Client: A tyrosine on one of the target's helices touches both chains of my antibody Fv. The target is a BrnT family toxin from unclassified Deltaproteobacteria.

Target: MVQISKFRWIEFEWDEHNVTELQGHSVEPNEAEACFYNEHAVFRNKKKSGRKYQTYKLVGKTDSGKQLLLIFFVKEKTKARSSLGSVALIRVITGWEV

Starting Fv: VH: EVKLEESGGGLVQPGRSMKLSCVASGFKSDDYYVNWVRQSPEKGLEWIAQIGLKDNNYETYYSDSVKGRFTISRDDSKSSVYLQMKNLRSEDMGIYYCTWEKLPNHNWGQGTSVTVSS VL: DVVMTQTPLSLPVSLGDQASISCRSSQSLKRSLSHDALHWYLQKPGQSPKLLIHRGSVRASGVPDRFSGSGSGTDFTLKISRVEAEDLGVYFCSQAFSIPMTFGGGTKLELK

In silico complex, binder last:
Amino acid sequence: MVQISKFRWIEFEWDEHNVTELQGHSVEPNEAEACFYNEHAVFRNKKKSGRKYQTYKLVGKTDSGKQLLLIFFVKEKTKARSSLGSVALIRVITGWEV
Amino acid sequence: EVKLEESGGGLVQPGRSMKLSCVASGFKSDDYYVNWVRQSPEKGLEWIAQIGLKDNNYETYYSDSVKGRFTISRDDSKSSVYLQMKNLRSEDMGIYYCTWEKLPNHNWGQGTSVTVSS
Amino acid sequence: DVVMTQTPLSLPVSLGDQASISCRSSQSLKRSLSHDALHWYLQKPGQSPKLLIHRGSVRASGVPDRFSGSGSGTDFTLKISRVEAEDLGVYFCSQAFSIPMTFGGGTKLELK
């Protein structure tokens, strides 16, 4: 996980669009977040024309043990609530149970 | 099995130097953030220093109480982290733990005792 | 620096009692929806601290379900539903939100 490991901290961006997208797959935002903090694997997706951000697949587990596949990208956020380092601002695009 | 073993503590006179070591085994350790934390009766648990990963150029951070006197370093090829302590003071006395952190994993060693006495 | 305030300092109990320990932080520790950067540890006599709860409410591997963590932001609680002899010792909360990482002063769980 090259992009996330260079950031000391992670935070998440949630709005009506990505919350609704996940909920359409029976995934709650807090379940998706937990996958980043529990055991997981990350894979780089093929670069797609017209996108500003590199997207990734995460396969991980929620706190209840449900396994999810998530598609996300990383926005760098240079100032955060932490007094240290860069924060990865993660935007989850979609995901579902696998 | 996961093992973390601190060493290098003992009795030291004020103003002298001491180097602590922490060796990890039983897990892939090069992607863990590592801290030194000390415990004393007077101050309880006190974070001392942190060293990051190769991916962030082994960035280091220090508590104000030790900045300029202590140096944390790591050698991933030996699964080891070190704390070089210079100009030791009586307030540096305590049990020193290394902690290895990559959520959900958060491991503490058994500790090594540092006594600063004339 | 984030100040961590733990209460009570001493908690005398009988075996089988419920126990509740409070930890308050001088600023929010909320990192995300599923992560308050607050951890709970138990230090038994002569041992190093051992992780009980991470991210405010998630039990570490091997920790019995009689331990539960709750709260968010600045107010956190560790509960033990039925205290057993192996639960005696000193409990610490810690914040991992920012550097310097800081710890509560400890709560000694001891027999009446």
């Amino acid at each position: 996980m090259v992009q996330i490991s260079k950031f000391r901290w992670i935070e998440f961006e949630w709005d009506e669009h990505n919350v609704t997208e996940l909920q359409g797959h029976s995934v709650e935002p807090n379940e998706a977040e937990a996958c980043f903090y529990n055991e997981h694997a990350v894979f780089r997706n093929k670069k797609k024309s017209g996108r500003k951000y590199q997207t990734y697949k995460l396969v991980g587990k929620t706190d209840s043990g449900k396994q999810l596949l998530l598609i996300f990208f990383v926005k760098e956020k240079t100032k955060a609530r932490s007094s240290l380092g860069s924060v990865a601002l993660i935007r989850v695009i979609t995901g579902w149970e696998v | 099995e996961v093992k973390l073993e601190e060493s290098g503590g003992g009795l030291v006179q004020p103003g002298r130097s001491m180097k602590l070591s922490c060796v990890a085994s039983g897990f892939k350790s090069d992607d863990y953030y590592v801290n030194w934390v000390r415990q004393s009766p007077e101050k309880g648990l006190e974070w001392i220093a942190q060293i990051g990963l190769k991916d962030n150029n082994y960035e280091t951070y220090y508590s104000d109480s030790v900045k300029g006197r202590f140096t944390i370093s790591r050698d991933d090829s030996k699964s080891s982290v070190y704390l070089q302590m210079k100009n030791l003071r009586s307030e540096d006395m305590g049990i020193y733990y290394c902690t290895w952190e990559k959520l959900p994993n958060h491991n503490w060693g058994q500790g090594t005792s540092v006594t600063v006495s004339s | 620096d984030v100040v961590m305030t733990q209460t009570p300092l001493s908690l005398p109990v009988s075996l089988g009692d419920q126990a509740s320990i409070s930890c308050r932080s001088s600023q929010s520790l909320k990192r995300s929806l599923s992560h308050d950067a607050l951890h709970w540890y138990l230090q038994k006599p002569g041992q190093s601290p051992k992780l009980l709860i991470h991210r405010g409410s998630v039990r570490a591997s091997g920790v019995p379900d009689r331990f539960s963590g709750s709260g968010s932001g600045t107010d956190f609680t560790l509960k033990i539903s039925r205290v057993e002899a192996e639960d005696l010792g000193v409990y610490f909360c810690s914040q991992a939100f920012s550097i310097p990482m800081t710890f509560g002063g400890g709560t000694k769980l001891e027999l009446k």

Consultant: That is Y37. Numbering is sequential along each chain, and residues without a heavy or light label belong to the target. Every structure and binding outcome here is predicted, not measured.

Client: What about light S34→Y with light F97→V? The serine touches N30 and makes a backbone hydrogen bond with E33; the phenylalanine grazes W9 and R81.

Consultant: The mutant comes out behind the start, our reference. Tyrosine packs against P29, N30 and E33 without that bond, and light H35 leaves Y37. The ring may crowd the loop.

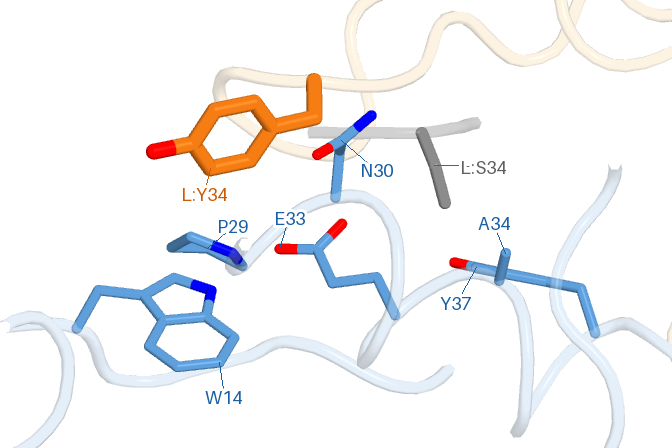
Light S34→Y near P29, N30 and E33, with the old side chain gray, the new orange and target residues blue. Here and below, any dashes link polar atoms that lie close in one sampled model; the text goes by what most predictions agree on, which may be fewer bonds.

Client: And light S34→G with light F97→Y?

Consultant: Predicted binding is sharply reduced, with no reliable pose. Glycine might loosen the loop, but either mutation could be responsible.

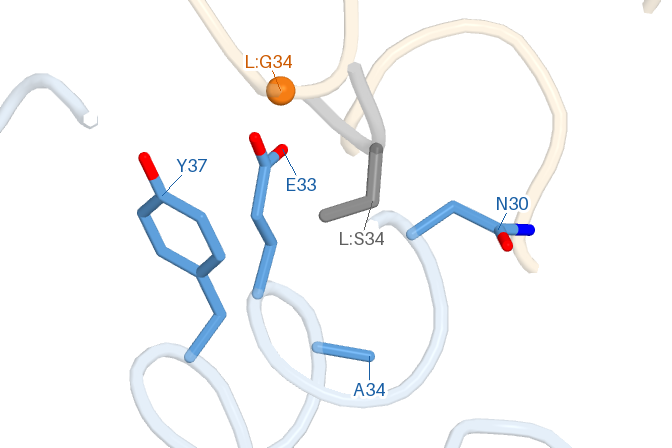
Light S34→G, overlaid on the earlier pose, near N30 and E33.

Client: Heavy Y33→F with light H35→N? The tyrosine rests on R8; the histidine packs and hydrogen-bonds with Y37.

Consultant: This pair is predicted to stabilize the complex and becomes the reference. Both replacements keep those contacts, while light S34 gains A34 and light V58 reaches D63. The smaller side chains may let the loops settle closer.

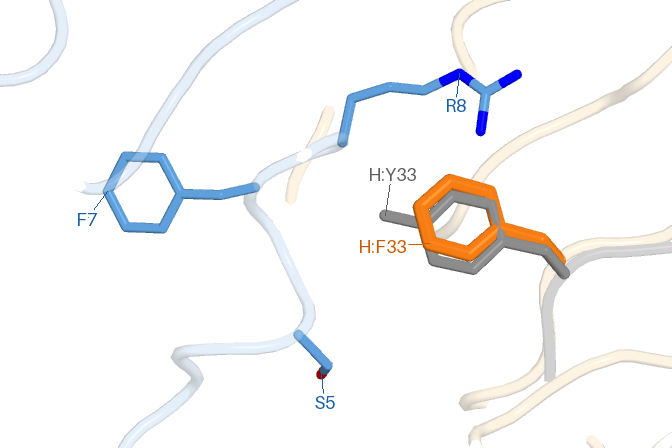
Heavy Y33→F beside R8.

Client: Heavy Q50→V, heavy D55→T and light R55→E? The glutamine hydrogen-bonds to R8 and the aspartate touches K6. The arginine contacts Y37, hydrogen-bonds to N38 and pairs with D63.

Consultant: It falls far behind in the prediction, in a different pose. Valine meets W9 and L84, and glutamate pairs with R81. Reversing the charge facing D63 plausibly disfavors the original arrangement.

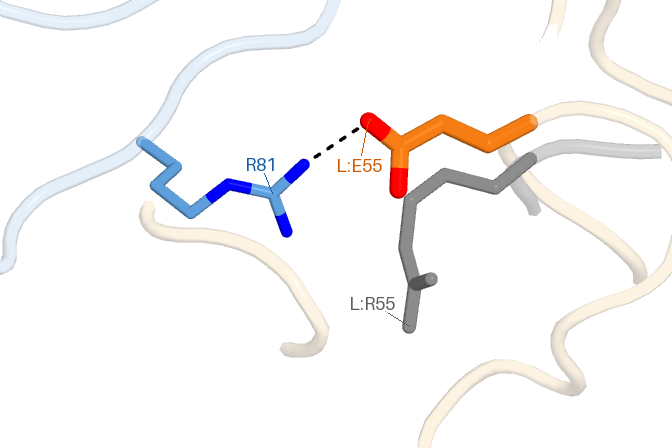
Light R55→E near R81, with the old binder overlaid on the new pose.

Client: Heavy P104→G with light S98→Q? The proline lies against N38; the serine brushes W9 and S82.

Consultant: Predicted binding is improved, so both carry forward. Glycine makes no lasting contact and glutamine only skims W9, but heavy D31 gains S5 and K6, and heavy L53 gains K6. The benefit seems indirect, perhaps through a more flexible CDR-H3.

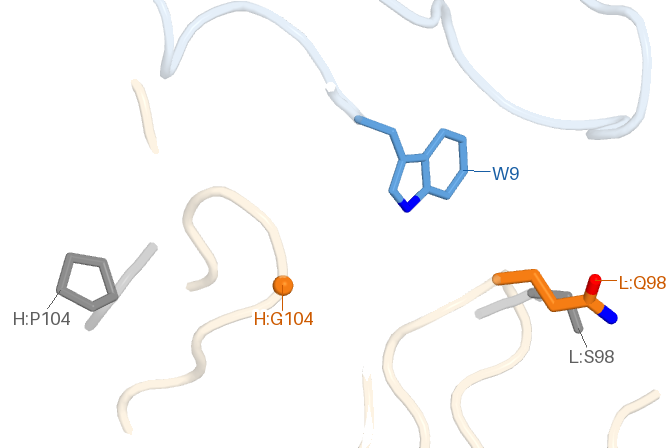
Heavy P104→G and light S98→Q, with W9 drawn and the old binder overlaid on the new pose.

Client: Light R31→L with light L33→Y? The arginine lies on W9 and salt-bridges E11; the leucine nestles among W14, P29, N30 and E33.

Consultant: They are predicted to destabilize the complex strongly. The new leucine keeps W9 but cannot pair with E11, and tyrosine loses its packing against N30 and E33. Lost charge and poorer fit probably both matter.

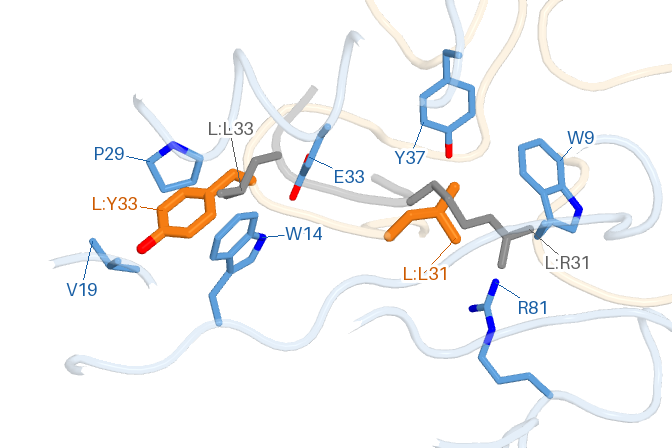
Light L33→Y and light R31→L near W9, W14 and P29.

Client: Heavy Q50→E, light S34→P and light F97→V? Here the glutamine only grazes R8 and the phenylalanine W9, while the serine hydrogen-bonds to E33.

Consultant: This mutant comes out far behind. Glutamate pairs with R8, but the pose shifts, proline loses E33, and light L33 leaves W14 and P29. Proline lacks a backbone NH, which may disrupt the loop's bonding.

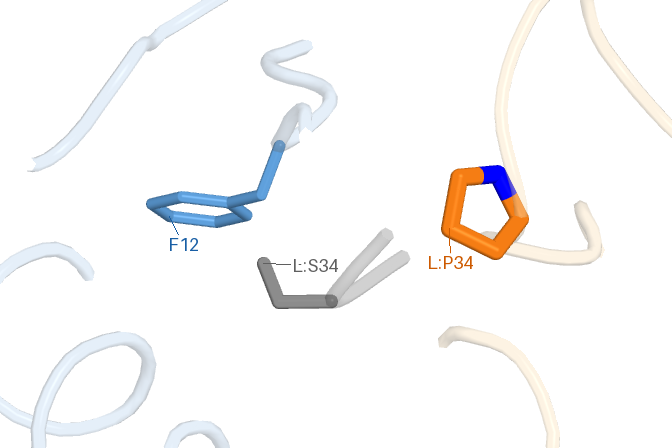
Light S34→P near F12, with the old binder overlaid on the new pose.

Client: Heavy F33→Q with heavy L103→F? The ring covers R8; the leucine touches I4, I10 and Y37.

Consultant: Predicted binding is reduced. Glutamine scarcely reaches R8, and the new phenylalanine trades both isoleucines for H40. A flat face probably suits R8, and a branched side chain the isoleucines.

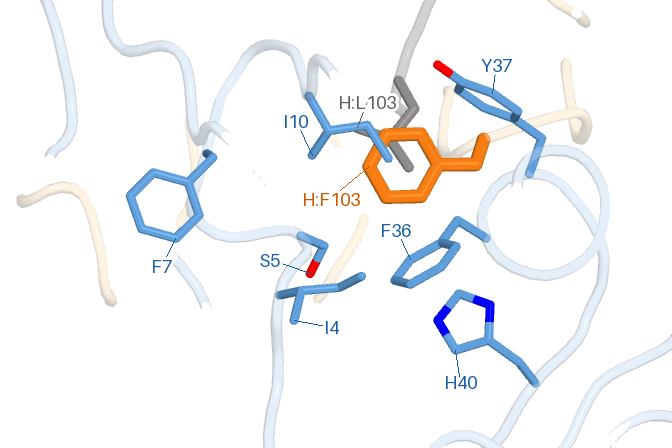
Heavy L103→F near I4, I10, Y37 and H40.

Client: Heavy D30→N, light L33→F and light F97→A? The leucine occupies the W14 and P29 patch; the others brush K6 and W9, respectively.

Consultant: The prediction puts it far behind. At light 33, phenylalanine keeps only P29, and light S32 loses its bond to Y37. Again, a ring seems to fit worse than leucine.

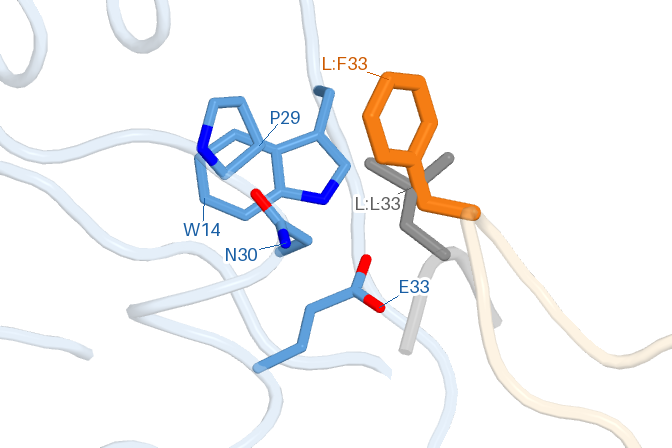
Light L33→F near W14, P29, N30 and E33.

Client: Heavy D30→A, at the edge of K6, with light N35→K, where asparagine hydrogen-bonds to Y37?

Consultant: Predicted binding drops steeply. Lysine leaves Y37 for a salt bridge with D63, and heavy D31 loses S5 and K6. The new charge pair apparently cannot compensate.

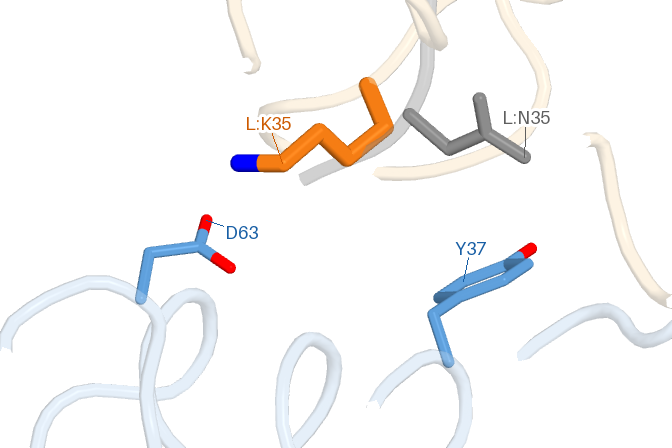
Light N35→K near Y37 and D63.

Client: Light R55→K with light F97→L? The arginine spans Y37, N38 and D63; the phenylalanine skims W9.

Consultant: That is predicted to destabilize the complex greatly. The pose shifts, leucine meets R81, lysine merely brushes Y37, and light S32 loses its partners. Charge alone may not replace arginine's broad hydrogen-bonding tip.

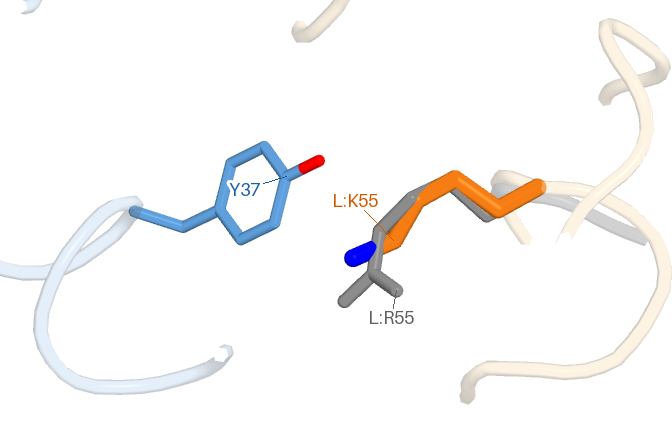
Light R55→K near Y37, with the old binder overlaid on the new pose.

Client: Light S32→D, L33→R and F97→H? The serine touches F12 and hydrogen-bonds to E33 and Y37, next to the leucine's patch.

Consultant: It lands far behind in the prediction. Aspartate puts negative charge beside E33, and arginine retains only W14. Repulsion and lost packing are likely causes.

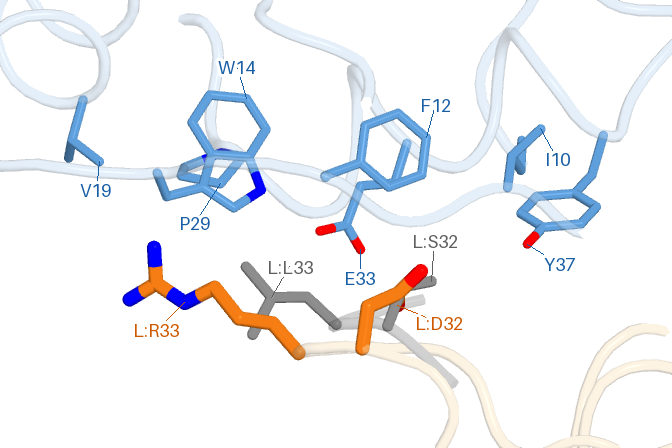
Light L33→R and light S32→D near F12, W14 and E33.

Client: Heavy F33→Y with heavy Q50→N? The ring sits on R8, which the glutamine hardly reaches.

Consultant: Predicted binding is essentially unchanged, and the reference stays. Tyrosine keeps R8 and hydrogen-bonds to the K6 backbone, and asparagine bonds to R8, but light L33 loses P29. Gains and losses may cancel.

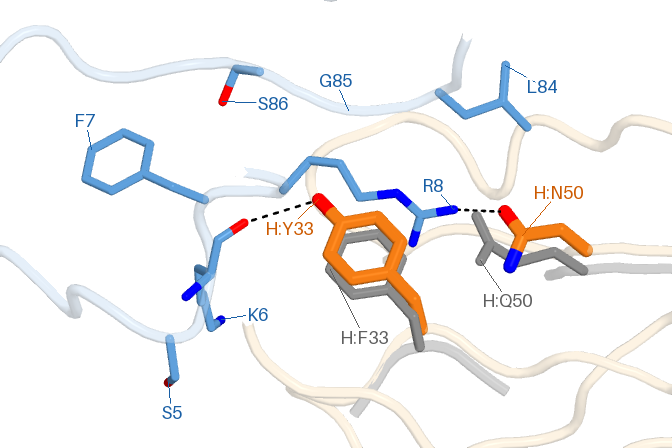
Heavy F33→Y and heavy Q50→N near K6, R8, L84 and G85.

Client: Heavy F33→R, light R31→K and light R55→K? The originals engage R8, E11 and D63, respectively.

Consultant: Predicted binding is greatly reduced, and no dependable pose emerges. Arginine facing R8 could repel it, though contacts cannot confirm that.

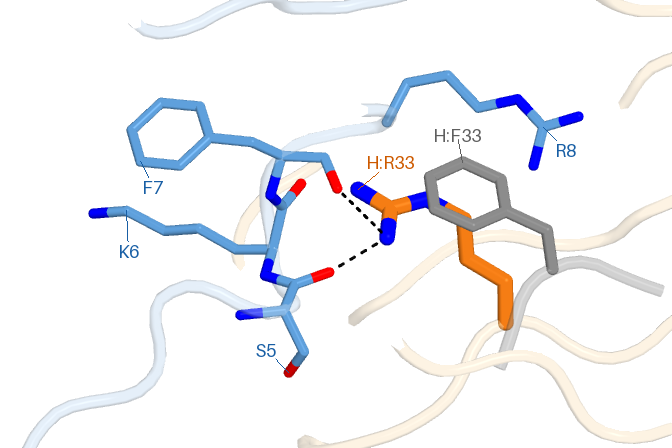
Heavy F33→R near K6 and R8.

Client: Heavy K102→Q, light S34→A and light A37→V? The lysine touches S5, the serine N30 and E33, and the alanine nothing consistently.

Consultant: This one comes out ahead in the prediction and becomes the reference. Glutamine keeps S5, and valine reaches W9. Alanine retains the backbone bond with E33 while packing against E33, A34 and Y37. Snugger nonpolar packing may explain it, though the mutations share the credit.

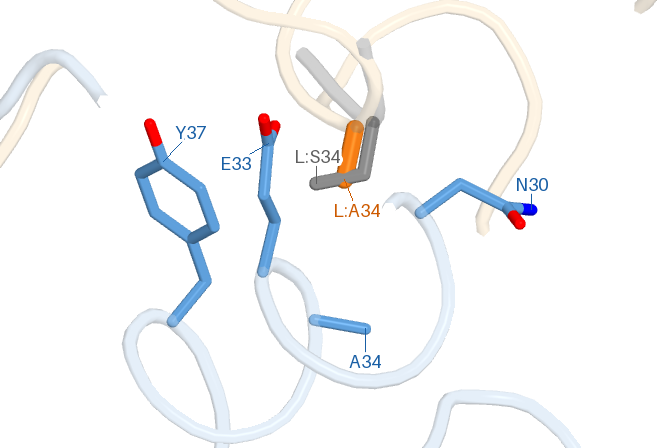
Light S34→A near E33, A34 and Y37.

Client: Light S32→H, N35→D and F97→L? Serine and asparagine both hydrogen-bond to Y37; the phenylalanine grazes W9.

Consultant: The mutant trails far behind, without a credible predicted pose. Histidine may be too bulky, and aspartate unwelcome near E33 and D63, but that is conjecture.

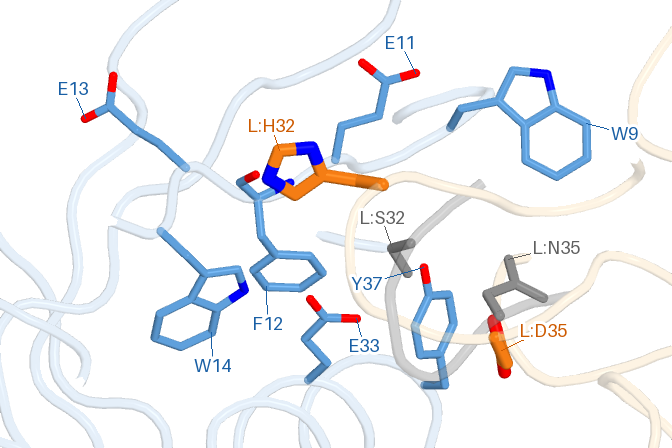
Light S32→H and light N35→D, overlaid on the earlier pose, near F12, E33 and Y37.

Client: Heavy Q102→I, light L33→A and light N35→I? The originals contact S5, the W14 patch and Y37, respectively.

Consultant: These are predicted to destabilize the complex severely. Alanine loses the patch, probably being too short. The light isoleucine touches Y37 without a hydrogen bond, and the heavy one only grazes S5.

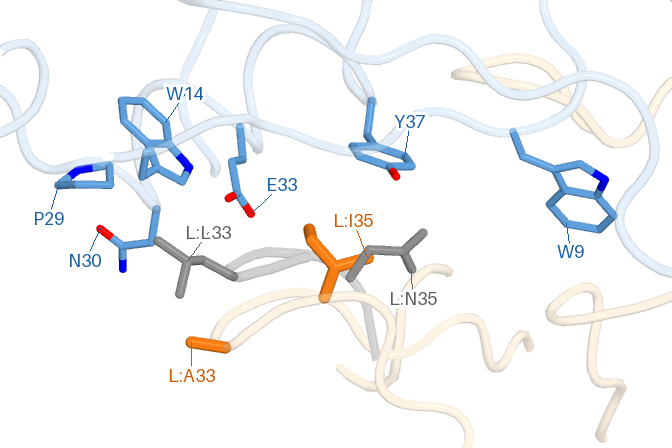
Light L33→A and light N35→I near W14, P29 and Y37.

Client: Which design is best overall?

Consultant: The one carrying heavy Y33→F, K102→Q and P104→G with light S34→A, H35→N, A37→V and S98→Q. It comes out far ahead of the start, with a confidently predicted interface.

Final Fv: VH: EVKLEESGGGLVQPGRSMKLSCVASGFKSDDYFVNWVRQSPEKGLEWIAQIGLKDNNYETYYSDSVKGRFTISRDDSKSSVYLQMKNLRSEDMGIYYCTWEQLGNHNWGQGTSVTVSS VL: DVVMTQTPLSLPVSLGDQASISCRSSQSLKRSLANDVLHWYLQKPGQSPKLLIHRGSVRASGVPDRFSGSGSGTDFTLKISRVEAEDLGVYFCSQAFQIPMTFGGGTKLELK

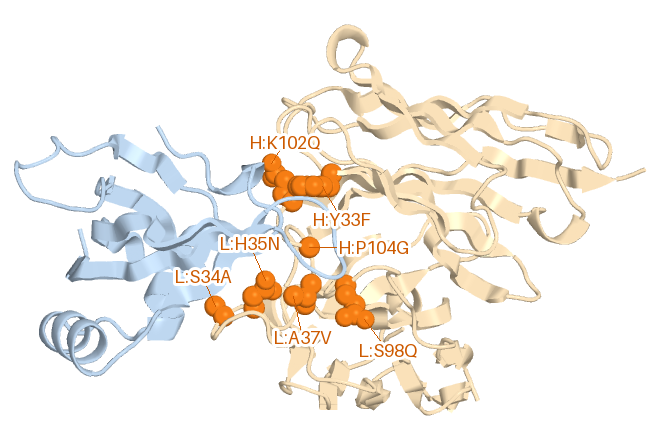
The final complex, with the target pale blue, the binder pale orange and side chains differing from the start as orange spheres.

Client: So what does this target want?

Consultant: The predictions favor a closely fitted CDR-L1: arginine at light 31 for W9 and E11, serine at light 32 for E33 and Y37, and leucine at light 33 against W14 and P29. Alanine suits light 34, a neutral hydrogen bonder light 35, and valine light 37. They also favor arginine at light 55 for Y37, N38 and D63, an aromatic ring at heavy 33 over R8, and leucine at heavy 103 by I10 and Y37.

They disfavor acid beside E33, replacing light L33, tyrosine, glycine or proline at light 34, and even lysine at light 55. Every mutant altering light F97 also falls behind, which its faint contacts do not explain. Since mutations always come in groups, each single-position preference remains an inference.